# A nanobody against the sulfur carrier protein ThiS

The target, ThiS from a Pseudomonadota bacterium: MITVKVNDEAVEVRGNCSIADALILWGYRSVSIAVAINNEFVPRSTYGQHILLANDCVDIVTPVQGG

The starting nanobody (VHH): QVQLVESGGGLVQAGGSLRLSCAASGLTSSIAVVGWFRQAPGKEREFVAAIADTGYTFYADSVKGRFTISRDNSKNTQYLQMNSLKPEDTAVYYCAAIRYRSGGDPPRYDYWGQGTQVTVSS

Computed backbone of the complex, before any changes:
């Protein structure tokens, strides 16, 4: 288990956990969300390959929609 | 609100099996993930397994291959089949659930059951 910070809360995840799997496990389902790791946005196409590291600061945001 | 009620705990010999159930009631359509945690005496609570609404399952390394999480969509109930039980599996097992999240909200398990005791004797 490793610890990351998600939207300012400490969260434990298993080692070798991708962004894609973490989003599913954490309950985020919108295809419109964006993820930044340590203040850098991560391309959505790489979520399945990007492995979370201990002490990463993860920001999960919903971009503005026309609705 | 959602209520979670565990059942199926008990005393079992090493090598044996148990199936835990977690029945959900209330606003169950808001639930994205259901899972199990366990806490042994003198230890911190630890993750065991989870199943998402998508069908994805996740397991702690210590239980992978021995435990299987599943759900019955028609009954708002999820199950943890525990095989090849070991004394170190002895703990109180908690059912927990995560509601759907919006961006900006931090993740957390929103709902917790009262726990059910599993005791594995040598």
């Amino acid at each position: 288990m490793i610890t990351v910070k998600v939207n300012d809360e400490a969260v434990e995840v298993r080692g070798n956990c991708s962004i894609a799997d973490a989003l599913i496990l954490w309950g985020y389902r919108s295809v419109s969300i964006a993820v930044a790791i340590n203040n850098e946005f991560v391309p959505r196409s790489t979520y399945g390959q990007h492995i979370l590291l201990a002490n990463d600061c993860v920001d999960i945001v919903t971009p503005v929609q026309g609705g | 609100q959602v209520q979670l009620v565990e059942s199926g705990g008990g005393l079992v010999q090493a090598g044996g099996s148990l199936r835990l159930s977690c029945a959900a009631s209330g606003l169950t359509s808001s639930i994205a993930v259901v899972g199990w945690f366990r806490q042994a005496p003198g230890k911190e609570r630890e993750f065991v397994a989870a199943i998402a609404d998508t069908g994805y399952t996740f397991y702690a390394d210590s239980v992978k291959g021995r435990f299987t999480i599943s759900r019955d969509n028609s009954k708002n109930t999820q199950y943890l089949q525990m095989n090849s039980l070991k004394p170190e599996d002895t703990a109180v097992y908690y059912c927990a659930a995560i509601r759907y999240r919006s961006g900006g909200d931090p993740p957390r398990y929103d709902y917790w059951g009262q726990g059910t005791q599993v005791t594995v004797s040598s």

The site spanned a helical stretch of ThiS from Asp21 to Trp26, the following loop from Gly27 to Arg29, and a neighbouring surface that included the strand residues Val6, Glu9, Val11 and Ile60. The nanobody's CDR1 and CDR2 met the helix and loop, while CDR3 reached across to the strands. Residues are numbered sequentially along each chain, without an antibody scheme.

All structures and binding outcomes here were computed, so they are a model's predictions about the interface and not measurements. Each design was made from the best one so far, the incumbent, and compared with it.

## CDR2 and the target helix

The first design, A52T/Y56W in CDR2, lowered predicted affinity. Ala52 had only grazed the target's Ile24 and Arg29, and threonine settled against Ile24. Tyr56 had rested on that same isoleucine, whereas tryptophan lay against the target's Asp21. Trading a hydrophobic partner for an acidic one may have been costly, but the two substitutions were not separated.

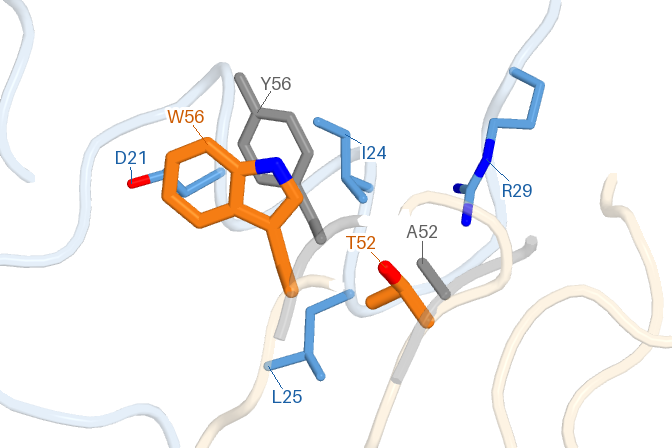
A52T/Y56W beside target Asp21, Ile24, Leu25 and Arg29, with old side chains in gray, new ones in orange and target residues in blue. Here and below, any dashes link polar atoms that lie close in one sampled model; some don't hold up in repeat predictions, and the text doesn't count them.

With A52E alone, the modelled interaction became far weaker. The nanobody could no longer be placed reliably, leaving no new contacts to inspect. The target's nearby Arg29 might seem to invite an acid, but a long, charged side chain probably could not be accommodated where alanine had sat.

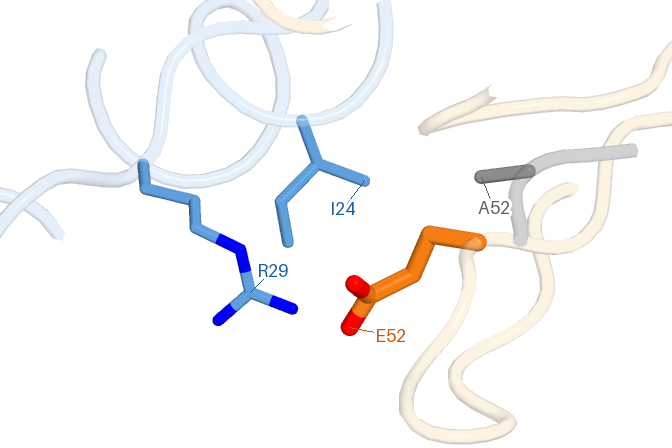
A52E with target Ile24 and Arg29.

## CDR3 and the target strands

G104W/P107Y, in CDR3, sharply decreased predicted affinity. Gly104 had made a main-chain hydrogen bond to the backbone of the target's Ile60, and Pro107 had nestled among target Val6, Val11, Trp26 and Tyr28. No convincing complex emerged. Either large aromatic could have disrupted a loop shaped by glycine's flexibility and proline's compact ring.

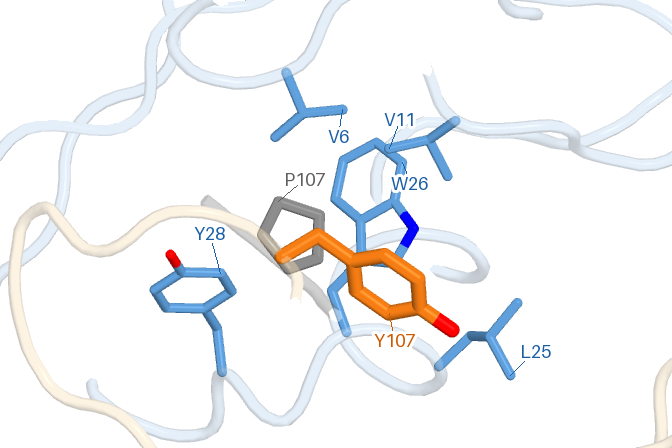
P107Y among target Val6, Val11, Trp26 and Tyr28.

G103R weakened the modelled interaction. Gly103 had hydrogen-bonded through its backbone to the target's Thr62, which arginine merely brushed. Further along CDR3, Gly104 and Asp105 lost their bonds to target Ile60 and Asn7, respectively, and Pro107 left target Tyr28. The long side chain seems to have displaced that stretch of the loop.

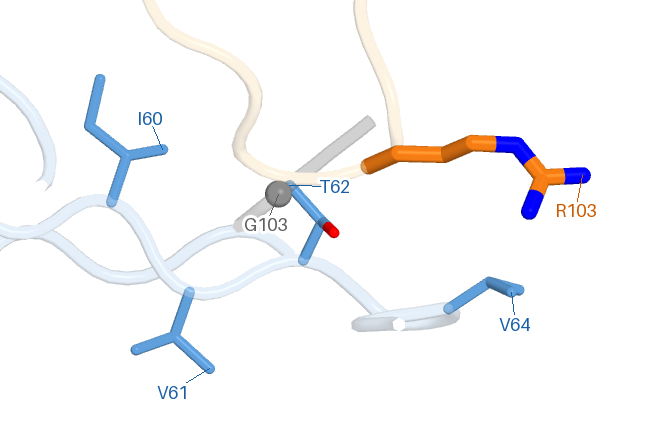
G103R near target Ile60, Val61, Thr62 and Val64.

## Around the target's Arg29

Predicted affinity fell with D53F in CDR2. Asp53 had formed a salt bridge with the target's Arg29, while phenylalanine found no lasting partner. The likely cost was a charge pair given up with nothing in return.

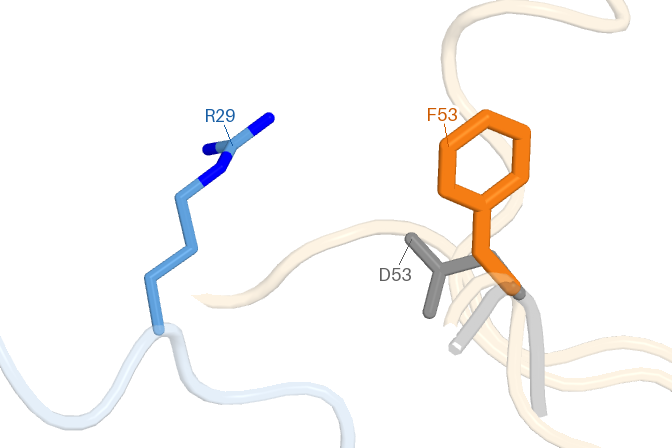
D53F with target Arg29.

A32D/F58N, spanning CDR1 and CDR2, made the modelled interaction much weaker. The backbone of Ala32 had bonded to the target's Arg29, and Phe58 had covered target Leu25. The variant had no dependable binding geometry. Removing an aromatic from a hydrophobic contact was a plausible cause, though the added charge could also have mattered.

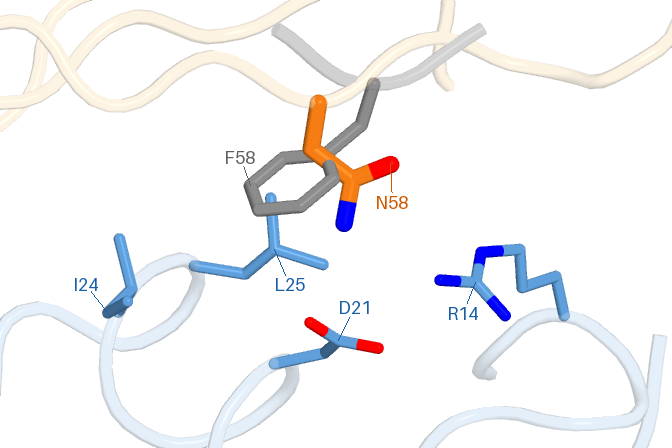
F58N beside target Arg14, Asp21, Ile24 and Leu25.

A32G/Y100W, in CDR1 and CDR3, decreased predicted affinity. Tryptophan kept Tyr100's contact with the target's Arg29 and also reached Gly27, but glycine lost Ala32's backbone bond to that arginine. The salt bridges from binder Asp53 to target Arg29 and from binder Arg108 to target Glu9 also disappeared. The broader ring apparently did not compensate.

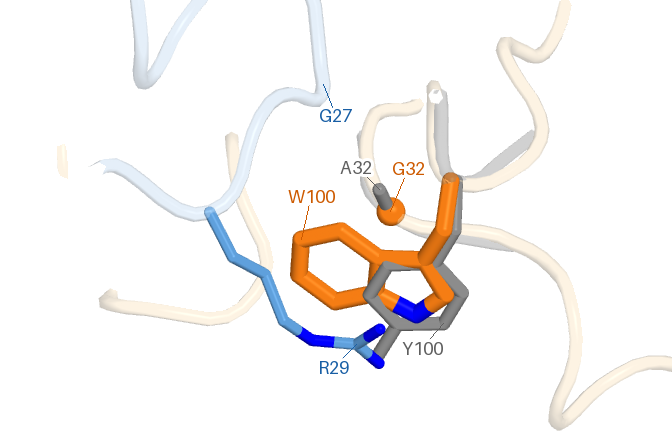
A32G/Y100W with target Gly27 and Arg29.

## Along the CDR3 loop

G103A/P106I strengthened the modelled interaction, and this design became the incumbent. Alanine exchanged glycine's backbone bond to the target's Thr62 for packing against Val61 and Thr62. Isoleucine lay against target Glu9, as proline had, perhaps offering more nonpolar surface or a less constrained backbone. Elsewhere, binder Tyr56 gained a hydrogen bond to target Asp21, while binder Arg108 lost its salt bridge to Glu9.

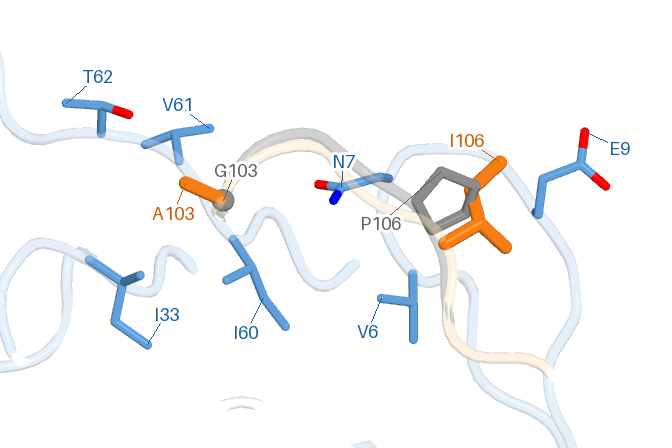
G103A/P106I near target Asn7, Glu9, Ile60, Val61 and Thr62.

Predicted affinity dropped steeply with F58V/P107R, and no trustworthy complex was found. Valine shortened the CDR2 side chain that had met the target's Leu25, and arginine introduced a charge where Pro107 had faced valines and aromatic rings. Either could account for the loss.

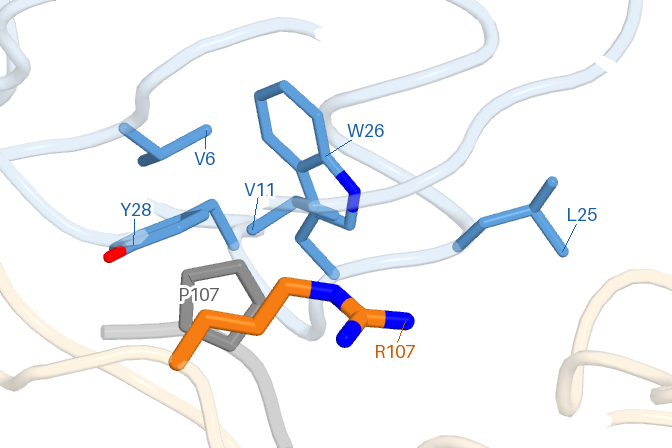
P107R among target Val6, Val11, Trp26 and Tyr28.

The reversion A103G left predicted affinity essentially unchanged, so the incumbent kept Ala103. Glycine recovered its backbone bond to the target's Thr62 in place of alanine's packing, and binder Thr54 came against target Arg29. Since Ile106 was still present, this suggested that P106I had supplied most of the earlier gain.

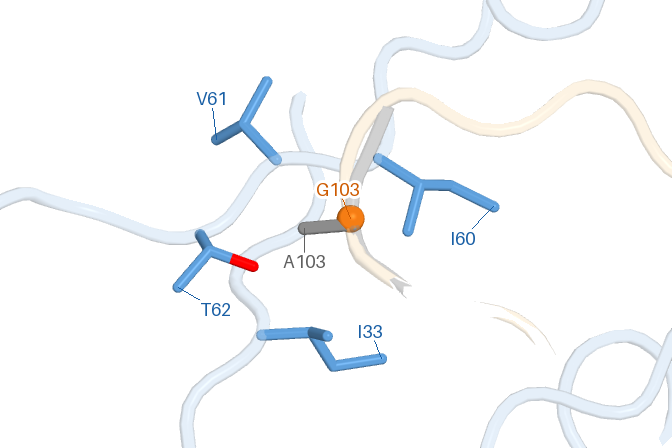
A103G with target Ile33, Ile60, Val61 and Thr62.

R101L/D105Y greatly weakened the modelled interaction. Leucine retained Arg101's main-chain bond to the target's Gly27 and its contact with Tyr28, losing only the packing against Gly27. Tyrosine preserved Asp105's backbone bonds to target Asn7 and Tyr28. Such modest changes did not explain so large a drop.

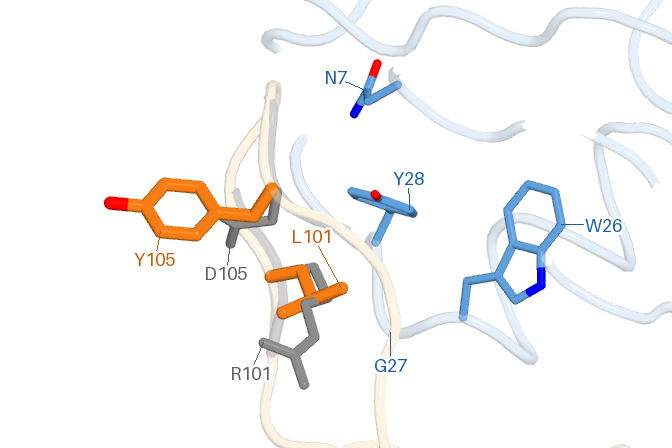
R101L/D105Y beside target Asn7, Trp26, Gly27 and Tyr28.

D105Y by itself also caused a large decrease in predicted affinity, so it was enough without the leucine. Its backbone bonds again survived. Neighbouring Gly104 lost a backbone bond to the target's Asn7, and binder Phe58 gained a contact with target Met1. Aspartate may support the loop's shape or contribute useful charge, but the contacts did not settle this.

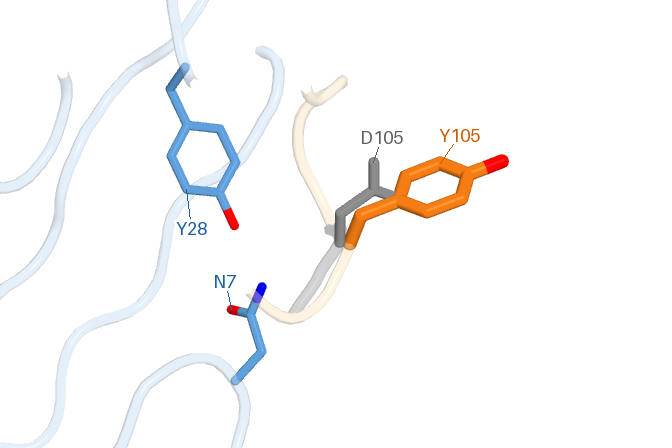
D105Y with target Asn7 and Tyr28.

## The target helix and its adjoining loop

Back in CDR2, A52D gave a weaker modelled interaction. Aspartate pressed against the target's Ile24, which alanine had scarcely reached, and binder Tyr56 lost its packing against target Asp21. A carboxylate beside a hydrophobic side chain was probably a poor match.

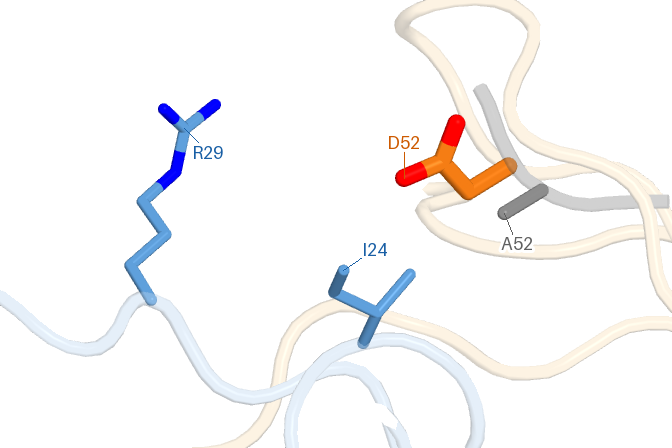
A52D with target Ile24 and Arg29.

R101K in CDR3 increased predicted affinity and was carried forward in the new incumbent. Like arginine, lysine bonded backbone to backbone with the target's Gly27 and lay against Gly27 and Tyr28. A slimmer side chain of the same charge may have fitted more easily, although the unchanged contacts offered no explanation.

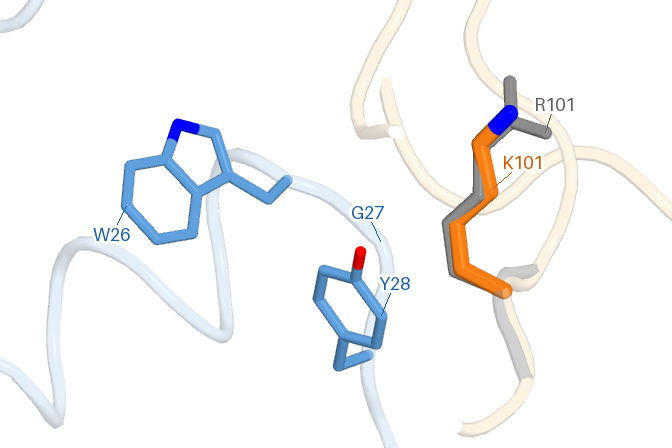
R101K beside target Trp26, Gly27 and Tyr28.

The modelled interaction weakened with I98K/K101R, both in CDR3. Lys98 kept isoleucine's contact with the target's Trp26 and added a hydrogen bond to the backbone of Leu25, while position 101 kept its partners. Binder Phe58 exchanged target Arg14 for Ile24, and binder Ala32 lost touch with target Gly27. Because this design also undid the favorable R101K, the loss could not be pinned on Lys98.

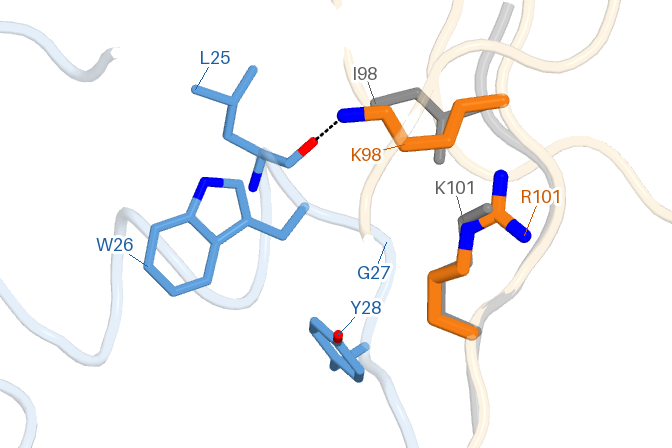
I98K/K101R near target Leu25, Trp26, Gly27 and Tyr28.

## The CDR3 and CDR2 surfaces

A103N/P107L reduced predicted affinity severely. Ala103 had sat against the target's Val61 and Thr62, and Pro107 in its hydrophobic patch, but the variant could not be positioned with confidence. Leucine is nonpolar too, so proline's shape may matter, though the larger asparagine at 103 could equally have been responsible.

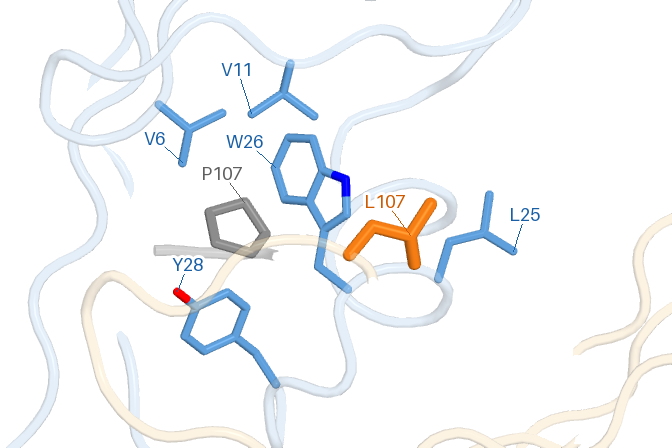
P107L among target Val6, Val11, Trp26 and Tyr28.

With A52F, the modelled interaction was far weaker, and no reliable bound arrangement remained. Alanine's light contact with the target's Ile24 and Arg29 evidently did not signal a cavity to fill. Limited room would fit all the replacements here: designs with threonine or aspartate lost ground, and those with the bigger glutamate or phenylalanine lost much more.

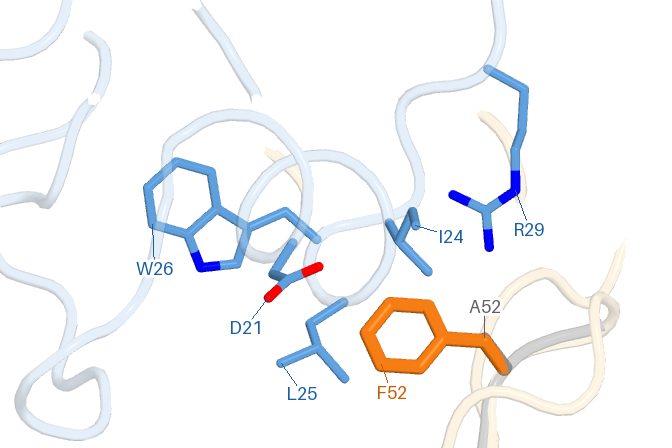
A52F laid onto the earlier design's pose, with target Asp21, Ile24, Leu25, Trp26 and Arg29.

## The whole interface

The best design carried R101K/G103A/P106I, all in CDR3. Its predicted affinity exceeded that of the starting nanobody, and its interface was modelled with moderate confidence.

Its sequence: QVQLVESGGGLVQAGGSLRLSCAASGLTSSIAVVGWFRQAPGKEREFVAAIADTGYTFYADSVKGRFTISRDNSKNTQYLQMNSLKPEDTAVYYCAAIRYKSAGDIPRYDYWGQGTQVTVSS

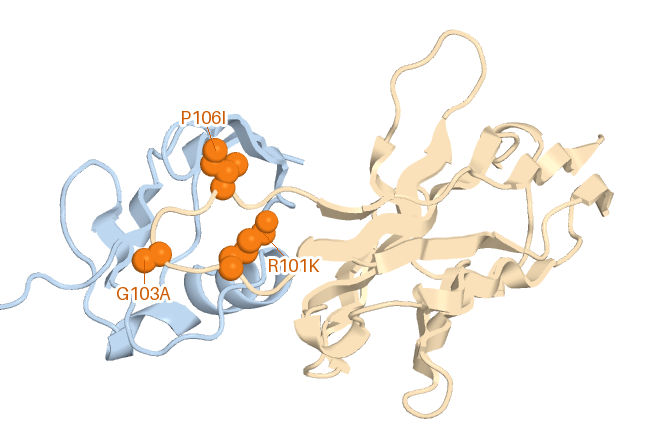
The final complex, with ThiS in pale blue, the nanobody in pale orange and the R101K/G103A/P106I side chains as orange spheres.

Over the ThiS helix, the predictions favored a hydrophobic cover from binder Val33, Tyr56, Phe58 and Ile98. At the target's Arg29 they favored an acid at binder position 53, accompanied by Tyr100 and the backbone of Ala32. In CDR3 they preferred lysine at 101, alanine or glycine at 103, aspartate at 105 and isoleucine at 106. The backbones of Lys101, Gly104 and Asp105 supplied hydrogen bonds, and Pro107 sat among target Val6, Val11, Trp26 and Tyr28.

The predictions argued against enlarging Ala52, placing a long side chain at 103, or replacing Asp53 or Asp105 with an aromatic. Every design that replaced Pro107 had far lower predicted affinity, though always alongside another substitution, so keeping that proline was the cautious reading.